Substitutions in a minibinder directed at ribosomal protein uS10

Target, small ribosomal subunit protein uS10 from Wolbachia pipientis subsp. Culex pipiens: MKQDIYIRIKAFDCSLLEKCIREFIDQLKQFNADLSGPIALPRKDSKFTVNRSPHVDKKSREQFEMRISKRLIIVHNPTSTMMKMLADLSFSAGVEVDLKVKEVNI

Starting design, a 93-residue minibinder: DKEVSLTIAFYRDKHGDLGMRAVLRDPDGEVILRAIMETSDDGRDVVHEFYYASRPRPEIIRIPRRNARLAIRRFRERLIDALRAAVEEAARQ

Predicted structure:
Amino acid sequence: MKQDIYIRIKAFDCSLLEKCIREFIDQLKQFNADLSGPIALPRKDSKFTVNRSPHVDKKSREQFEMRISKRLIIVHNPTSTMMKMLADLSFSAGVEVDLKVKEVNI
Amino acid sequence: DKEVSLTIAFYRDKHGDLGMRAVLRDPDGEVILRAIMETSDDGRDVVHEFYYASRPRPEIIRIPRRNARLAIRRFRERLIDALRAAVEEAARQ
């Protein structure tokens, strides 16, 4: 059975994201990993409404917009060694990583 | 299409130290494991909390803060091991 790992990496700070991606890919290439990406994914804009004070009604509400940069990296048919190496990766605060394991048709 | 997922958020906790929260889901989207790593309230330890859906009580591990690098690596190793186990279980179904 062959499996791919879809790795989505998200951050608010685009510079932080690019640094993390570069370091991550460099490490994977040292293990001769078969990679696809990094692929820039559509930016997610999240809006939050915050009341500034409990004394002030709806007219004083403020909206915050959070822009999240996302990249996708696919590791094809990772070895057990590559899986263990993922545990050694160091990601900075402000980063979110999503790992999905998908079965591949042979 | 069976798909096991592991999501890890990296953040700064109340002490300004690295914190991690993780969720492991099976192919049906059901949570198998929730995990948290943060520095304890008194600042002495890095605390791991593992909440398995299959267990009634969490597994709690304390590692001295001076050994934070080890705490981070062990936490991540546990997450990757749990991911691999979930993938193997899904393949049997």
């Amino acid at each position: 059975m062959k499996q791919d790992i879809y790795i989505r990496i998200k951050a608010f700070d685009c510079s932080l994201l690019e640094k993390c991606i570069r370091e991550f890919i460099d490490q994977l290439k040292q293990f001769n990993a078969d990679l696809s990406g990094p692929i820039a994914l559509p930016r997610k804009d999240s809006k939050f409404t915050v009341n500034r004070s409990p004394h002030v009604d709806k007219k004083s509400r403020e909206q915050f917009e959070m822009r999240i940069s996302k990249r996708l990296i696919i590791v094809h048919n990772p070895t057990s060694t590559m899986m263990k190496m993922l545990a050694d990766l160091s990601f900075s605060a402000g980063v979110e990583v999503d790992l999905k394991v998908k079965e591949v048709n042979i | 299409d069976k798909e096991v997922s592991l999501t890890i958020a990296f953040y700064r906790d109340k002490h300004g130290d690295l914190g991690m929260r993780a969720v492991l889901r099976d192919p049906d989207g059901e949570v198998i494991l929730r995990a948290i790593m943060e520095t304890s309230d008194d600042g002495r330890d890095v605390v791991h909390e593992f909440y398995y859906a299959s267990r009634p009580r969490p597994e709690i591990i304390r590692i001295p803060r001076r050994n934070a690098r080890l705490a981070i690596r062990r936490f991540r190793e546990r997450l990757i091991d749990a991911l691999r186990a979930a993938v193997e279980e899904a393949a049997r179904q």

Everything said here about structures and binding was computed, and none of it was measured.

The site comprised a target strand running from Gly94 to Glu103, a helix bearing Met83, Lys84, Leu86, Ala87 and Asp88, and the connecting loop, which carried Phe91 and Ala93. In the starting model, the binder's first strand paired with the target strand, with binder Val4, Leu6, Ile8 and Phe10 supplying backbone hydrogen bonds. The binder helix lay alongside, placing Arg76, Glu77 and Ile80 against target Ala87, Arg84 against target Met83, and Leu83 and Val87 against target Val101. Each step altered the best binder so far, called the baseline, and was compared with it.

1. Ala9Ile left the ranking about the same. On the binder's first strand, Ala9 had only grazed target Val95 and Glu96. The larger isoleucine rested against Glu96, and binder Arg76 gained a hydrogen bond to the backbone of target Ala87. The added contact brought no clear predicted benefit, and the starting design remained the baseline.

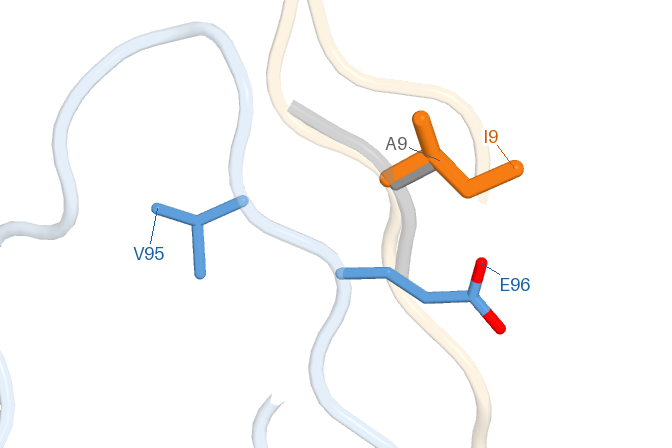
Ala9Ile beside target Val95 and Glu96, with the old side chain in gray, the new one in orange and target residues in blue. The close-ups each come from a single predicted structure, whose polar contacts are dashed; the description keeps to bonds found in a majority of the models.

2. Val4Leu, Ser5Trp and Ala9Tyr together ranked far worse and were discarded. Binder Val4, in the loop before the first strand, had made a backbone hydrogen bond with target Val101, while Ser5 lay against target Lys100 and Ala9 made little contact. The variant could not be placed reliably on the target. All three side chains grew, which may have obstructed strand pairing.

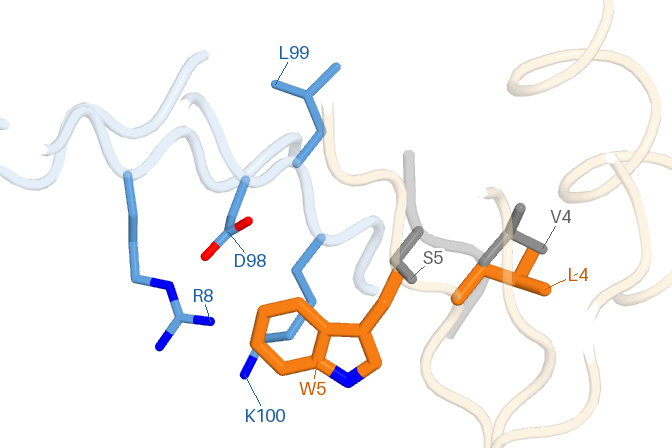
Ser5Trp and Val4Leu with target Arg8, Asp98, Leu99 and Lys100.

3. Ser5Trp alone was predicted to diminish binding greatly. With the small serine next to target Lys100 replaced, the prediction no longer settled on a binding mode. This substitution was therefore sufficient for a loss like that of step 2, possibly because the indole ring lacked room beside the paired strands.

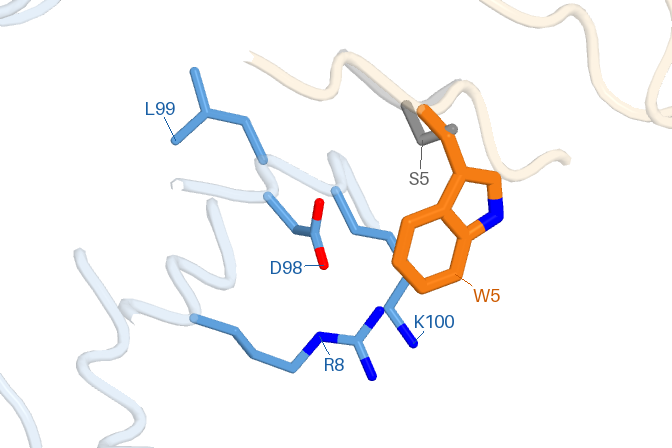
Ser5Trp near target Arg8, Asp98, Leu99 and Lys100.

4. The combination of Arg12Trp, Leu18Trp and Arg84Asn came out far behind in the prediction. Binder Arg12 and Leu18, on the first and second strands, had both touched target Ala93, and Arg84 had reached from the helix to target Met83. No dependable complex emerged. The tryptophans may have crowded the target loop, but their effect could not be separated from the shortening at position 84.

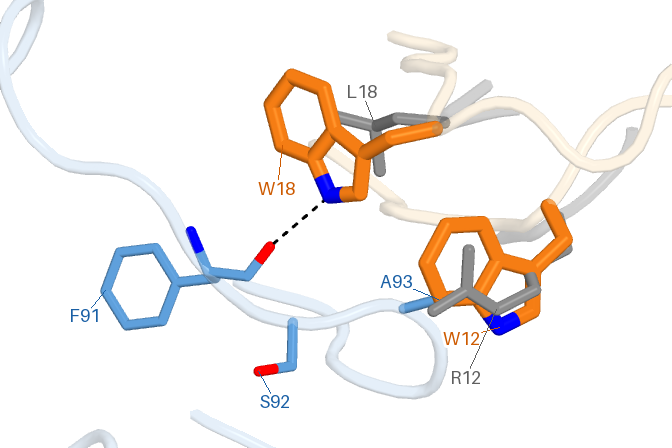
Leu18Trp and Arg12Trp with target Phe91, Ser92 and Ala93.

5. Ser5Phe was expected to reduce affinity sharply. Like tryptophan, phenylalanine in place of the serine beside target Lys100 left the binder's position uncertain. The two single substitutions together suggested that this strand position had little tolerance for a large aromatic ring, and Ser5 was retained.

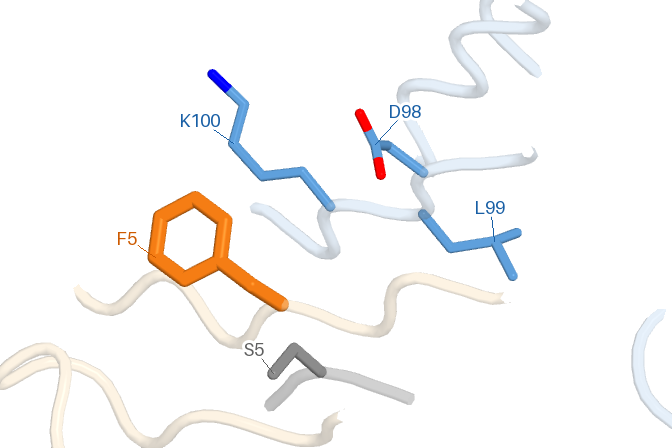
Ser5Phe beside target Asp98, Leu99 and Lys100.

6. With Phe10Ile, Tyr11Gln and Leu83Val, the design ranked far worse. In the baseline, the ring of binder Phe10 had met target Phe91, Val95 and Val97, Tyr11 had skimmed target Ala93 and Gly94, and Leu83 had leaned on target Val101. The variant gave no trustworthy arrangement. Reduced hydrophobic contact was a possible cause, although no single substitution could be blamed.

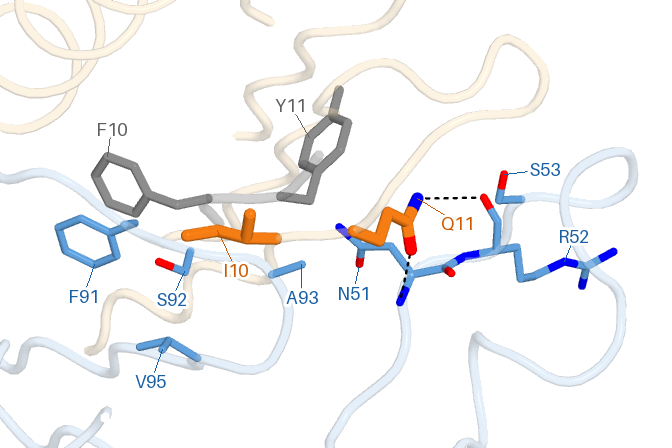
Phe10Ile and Tyr11Gln with nearby target residues, including Phe91, Ser92, Ala93 and Val95.

7. A large loss of binding was predicted for Glu3Tyr, Arg73His and Leu83His. Binder Glu3, in the opening loop, had touched target Lys100 and Lys102 and formed a salt bridge with Lys100, which neutral tyrosine could not reproduce. In the helix, Arg73 had only brushed target Asp88, whereas Leu83 had offered a nonpolar partner to target Val101. Losing the charge or making position 83 polar may have mattered, but the new complex was too uncertain to tell.

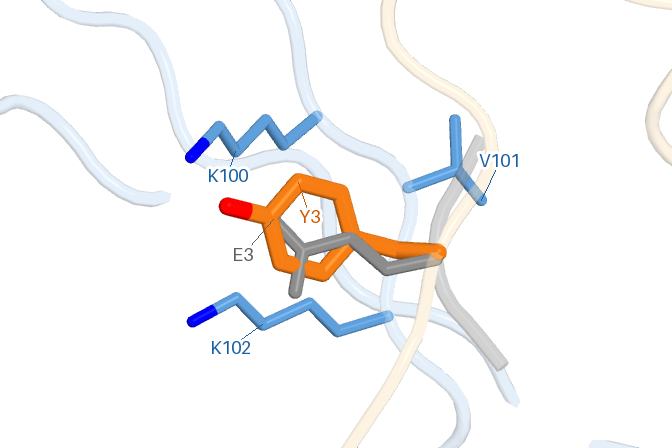
Glu3Tyr, with the variant laid onto the earlier design's pose, beside target Lys100, Val101 and Lys102.

8. Leu6Tyr, Arg12Ser and Arg76His put the design far behind in the prediction. Binder Leu6 had engaged target Leu99 through both backbone and side chain, and Arg12 had touched target Ala93. Arg76 had lain across target Ala87 and hydrogen-bonded to the backbone of target Leu89. No reliable placement was found, so crowding by the tyrosine and lost reach at the two arginine positions remained conjectures.

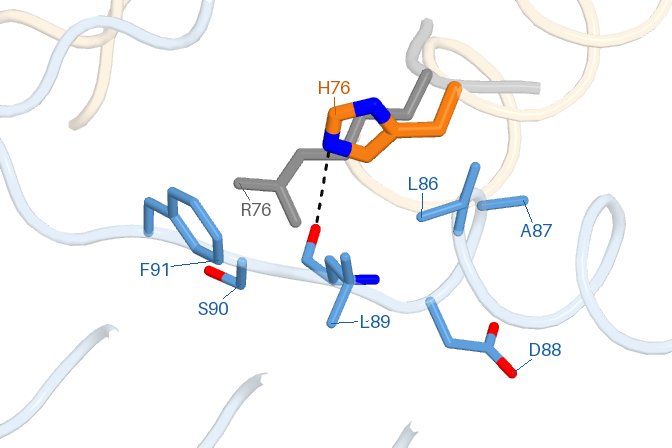
Arg76His with the target segment from Leu86 to Phe91.

9. Ile72Arg was predicted to boost binding, and the variant became the baseline. Neither residue at this helix position kept a steady contact with the target. Nearby, however, binder Arg73 gained a salt bridge with target Asp88, and binder Arg76 gained contact with target Leu89 and a hydrogen bond to the backbone of Ala87. The benefit thus appeared indirect, perhaps arising from a small change in how the helix sat.

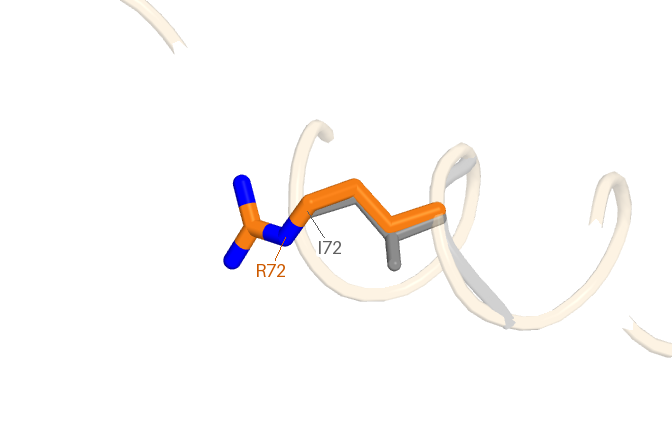
Ile72Arg, with no target residue close enough to be drawn.

10. His15Asn, Asp81Glu and Arg84Glu ranked level with the baseline and were not adopted. Binder positions 15, in a loop, and 81, in the helix, had no lasting target contact before or after. Glu84 lost the arginine's hydrogen bond to target Ser80 but still lay against target Met83. That contact survived the charge reversal, suggesting that it relied on the nonpolar stem of the side chain.

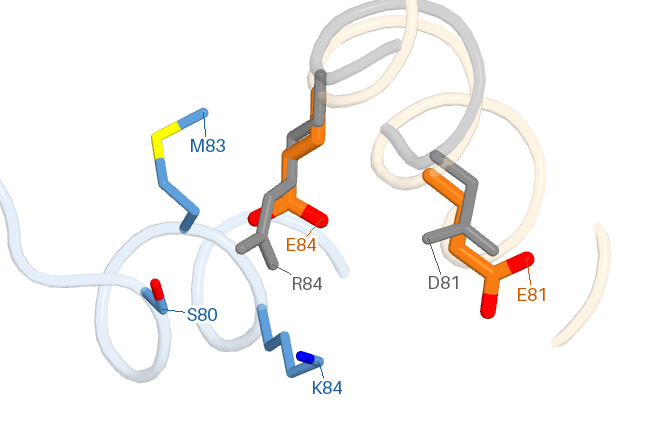
Arg84Glu and Asp81Glu with target Ser80, Met83 and Lys84.

11. Phe10Met, Arg12Glu and Arg76Asp were together expected to reduce affinity. Binder Met10 kept the backbone hydrogen bonds and touched target Phe91, Val95 and Val97, but Glu12 largely withdrew from target Ala93. Asp76 hydrogen-bonded to target Ser90 while losing the arginine's bonds to the backbone of target Ala87 and Leu89. Elsewhere, binder Arg72 reached Ser90, but Glu3 lost its salt bridge and Arg84 its hydrogen bond. The acidic replacements may have suited the target loop poorly, although neither was tested alone.

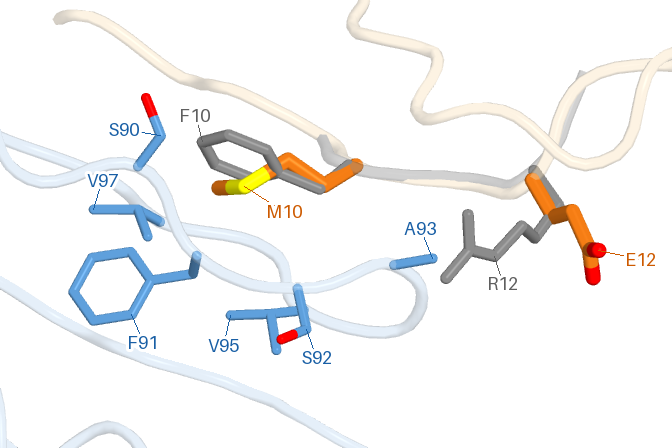
Phe10Met and Arg12Glu with target residues including Phe91, Ala93, Val95 and Val97.

12. The variant carrying Val4Pro, Phe10Gln and Arg76Gln ranked far worse, and its position on the target was unresolved. Proline lacks an amide hydrogen and restricts the backbone, so it may have disturbed the pairing of binder position 4 with target Val101. The glutamines also replaced the ring that had met target Phe91 and Val95 and the arginine that had bonded to target Ala87 and Leu89.

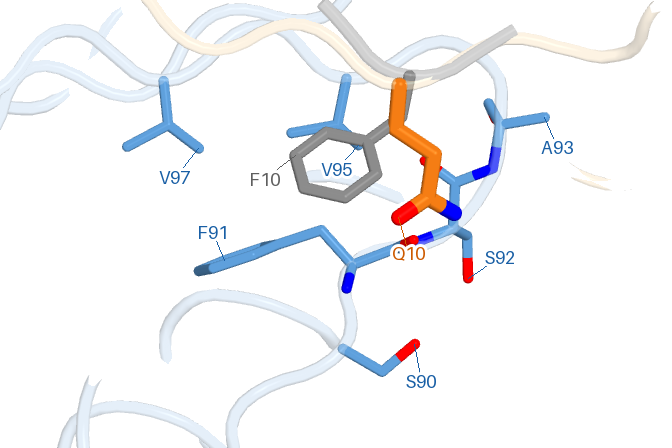
Phe10Gln, with the variant laid onto the earlier design's pose, near target Phe91, Ala93, Val95 and Val97.

13. Ile8Val, Phe10Ser and Ile80Val made little difference to predicted binding, and the baseline stood. Binder Val8 and Ser10 preserved the backbone hydrogen bonds to target Val97, Gly94 and Val95, although the ring's contacts disappeared. Val80 stayed on target Ala87 and exchanged Met83 for Leu86, while binder Arg76 reached target Phe91. An aromatic ring at position 10 was apparently dispensable in this setting.

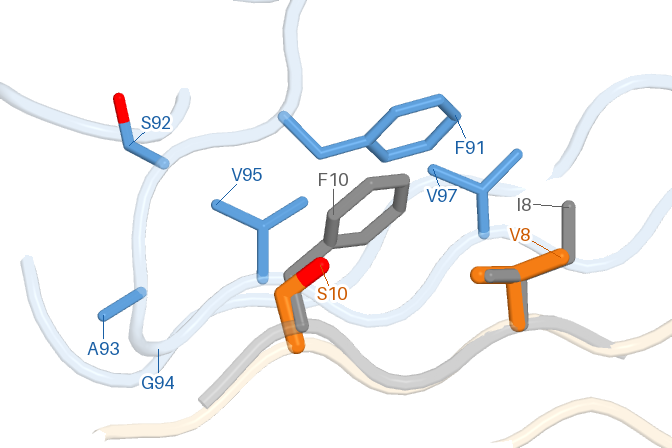
Phe10Ser and Ile8Val with target Phe91 through Val95, and Val97.

14. Phe10Tyr, Tyr11Ala and Leu83Pro came out far behind in the prediction. No credible complex was available to show how the two strand substitutions affected contacts around target Phe91 and Ala93. Proline tends to break helices, and here it also removed the leucine facing target Val101, making it a plausible but unproven cause.

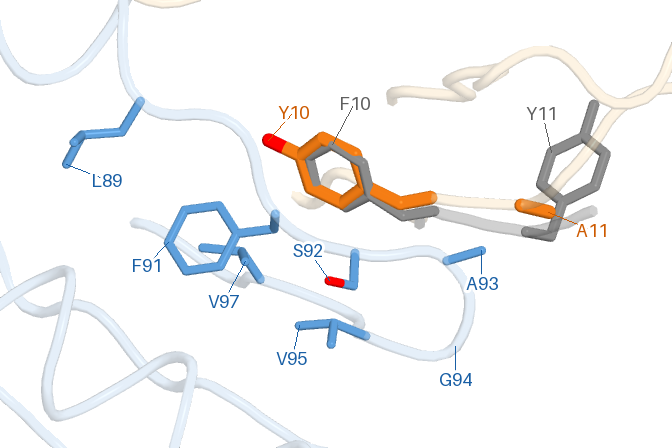
Phe10Tyr and Tyr11Ala with target residues including Phe91, Ala93, Gly94 and Val95.

15. Phe10Ala, Tyr11Phe and Glu77Arg ranked better, and all three were carried forward. Binder Ala10 gave up the ring's contacts but kept the backbone bonds to target Gly94 and Val95, and Phe11 remained as peripheral as the tyrosine. Arg77 only grazed target Ala87, yet it removed a negative charge close to target Asp88. Binder Ala9, Arg76 and Leu83 gained contacts with target Glu96, Phe91 and Leu99, respectively, while Ile80 left target Met83. Relief of repulsion may have contributed, although that close approach of like charges had also vanished in step 13 without a net gain.

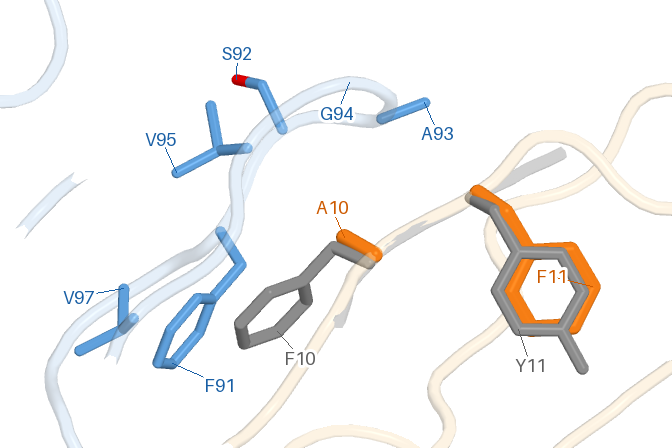
Phe10Ala and Tyr11Phe beside target Phe91 through Val95, and Val97.

16. Ala91Arg left expected affinity essentially unchanged and was not retained. Near the end of the binder helix, alanine had scarcely reached target Met1, whereas arginine formed a hydrogen bond with target Gln3. A polar contact at the rim competes with water, which may explain why it added so little.

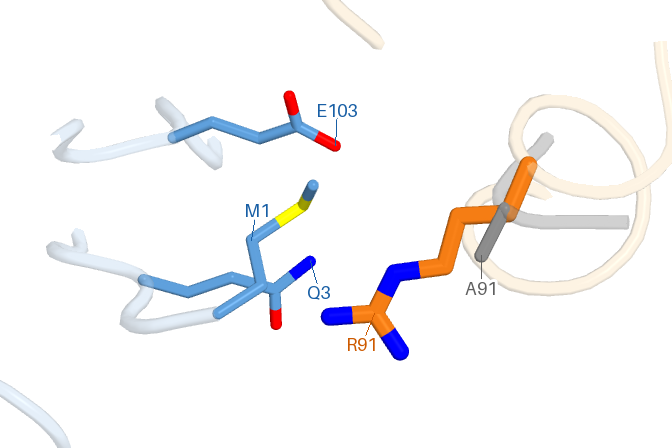
Ala91Arg with target Met1, Gln3 and Glu103.

17. Arg12Gly, Met20Ser and Ile80Val were predicted to diminish binding and were set aside. Binder Gly12 kept little contact with target Ala93, and Ser20, on the second strand, lost the methionine's light touch on target Phe91. Val80 traded target Leu86 for Met83, while binder Arg76 and Arg84 lost packing against target Leu89 and Lys84, respectively. Since Ile80Val had been tolerated in step 13, the strand truncations seemed likelier causes, though the background differed.

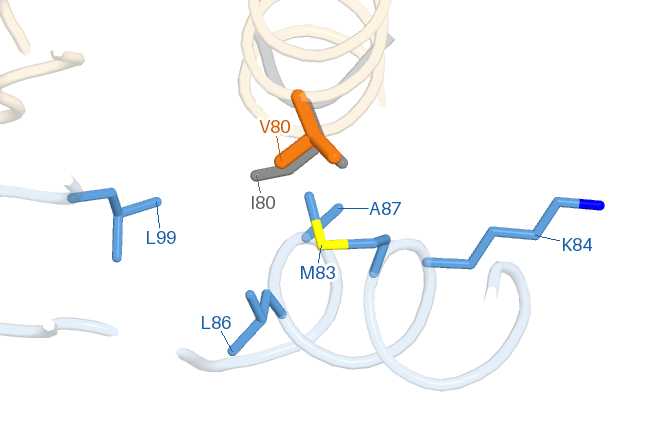
Ile80Val with target Met83, Lys84, Leu86, Ala87 and Leu99.

18. After Ala10His, Phe11Val and Arg84Gln, the ranking was about the same, so the baseline was kept. Binder His10 touched target Phe91 and added a hydrogen bond to the backbone of Val95, while Val11 stayed marginal. Gln84 held on to target Met83 but lost both the bond to Ser80 and the like-charge contact with Lys84. Binder Arg76 left target Phe91, and Ala9 left target Glu96, so gains and losses may have cancelled.

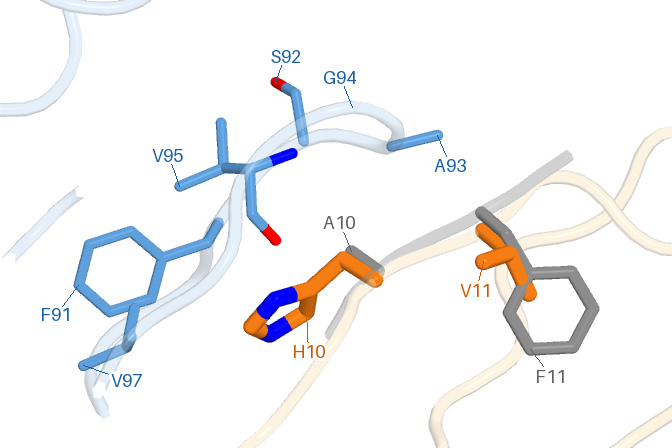
Ala10His and Phe11Val near target Phe91 through Val95, and Val97.

19. Arg76Leu, Arg84Met and Ala91Arg were expected to enhance affinity and were adopted. Binder Leu76 gave up the arginine's hydrogen bonds but remained against target Ala87 and Phe91, and binder Met20 closed in on Phe91. Met84 kept the contact with target Met83, without the bond to Ser80 or a positive charge beside Lys84, although binder Arg77 now approached that lysine. Arg91 only skimmed target Met1, Gln3 and Glu103. Given its neutral result in step 16, a better nonpolar match at position 76, 84 or both was the likelier explanation.

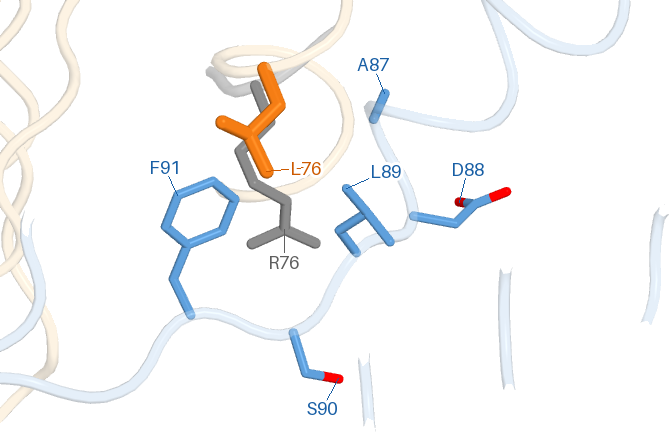
Arg76Leu with the target segment from Ala87 to Phe91.

The design from step 19 was the best overall and ranked far better than the start. It carried Phe10Ala, Tyr11Phe, Ile72Arg, Arg76Leu, Glu77Arg, Arg84Met and Ala91Arg, and its interface was predicted with confidence.

Final sequence: DKEVSLTIAAFRDKHGDLGMRAVLRDPDGEVILRAIMETSDDGRDVVHEFYYASRPRPEIIRIPRRNARLARRRFLRRLIDALMAAVEEARRQ

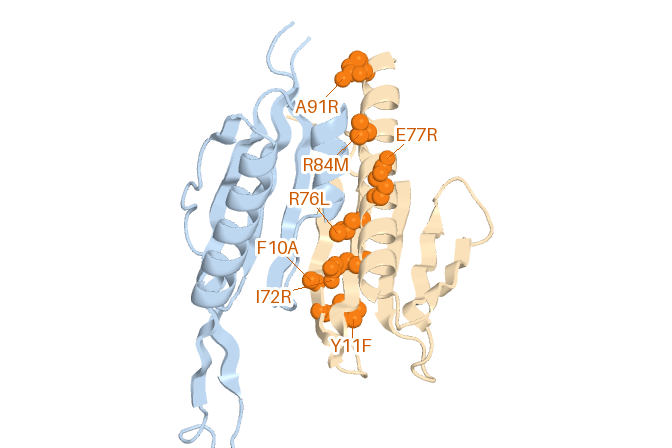
The final complex, with the target in pale blue, the binder in pale orange and side chains that differ from the start as orange spheres.

The predictions favored a binder that paired with the target strand through the backbone of positions 6, 8 and 10. Binder Leu6 and Ile8 added nonpolar contact with target Leu99 and Phe91, whereas alanine sufficed at position 10. Serine was preferred at position 5, where large aromatic residues were the clearest thing to avoid. Binder Arg12 and Leu18 covered target Ala93, and Met20 met target Phe91. Every variant that replaced binder Arg12 or Leu83, or introduced proline, ranked worse, though always alongside other substitutions.

On the binder helix, the predictions favored a nonpolar face: Leu76 against target Ala87 and Phe91, Ile80 against target Leu86, Met84 against target Met83, and Leu83 and Val87 against target Val101. Beside that face they favored arginines at positions 72, 73 and 77, with Arg73 pairing with target Asp88, although only Arg72 showed a benefit in isolation. Extra contacts at binder positions 9 and 91 brought no clear predicted gain by themselves.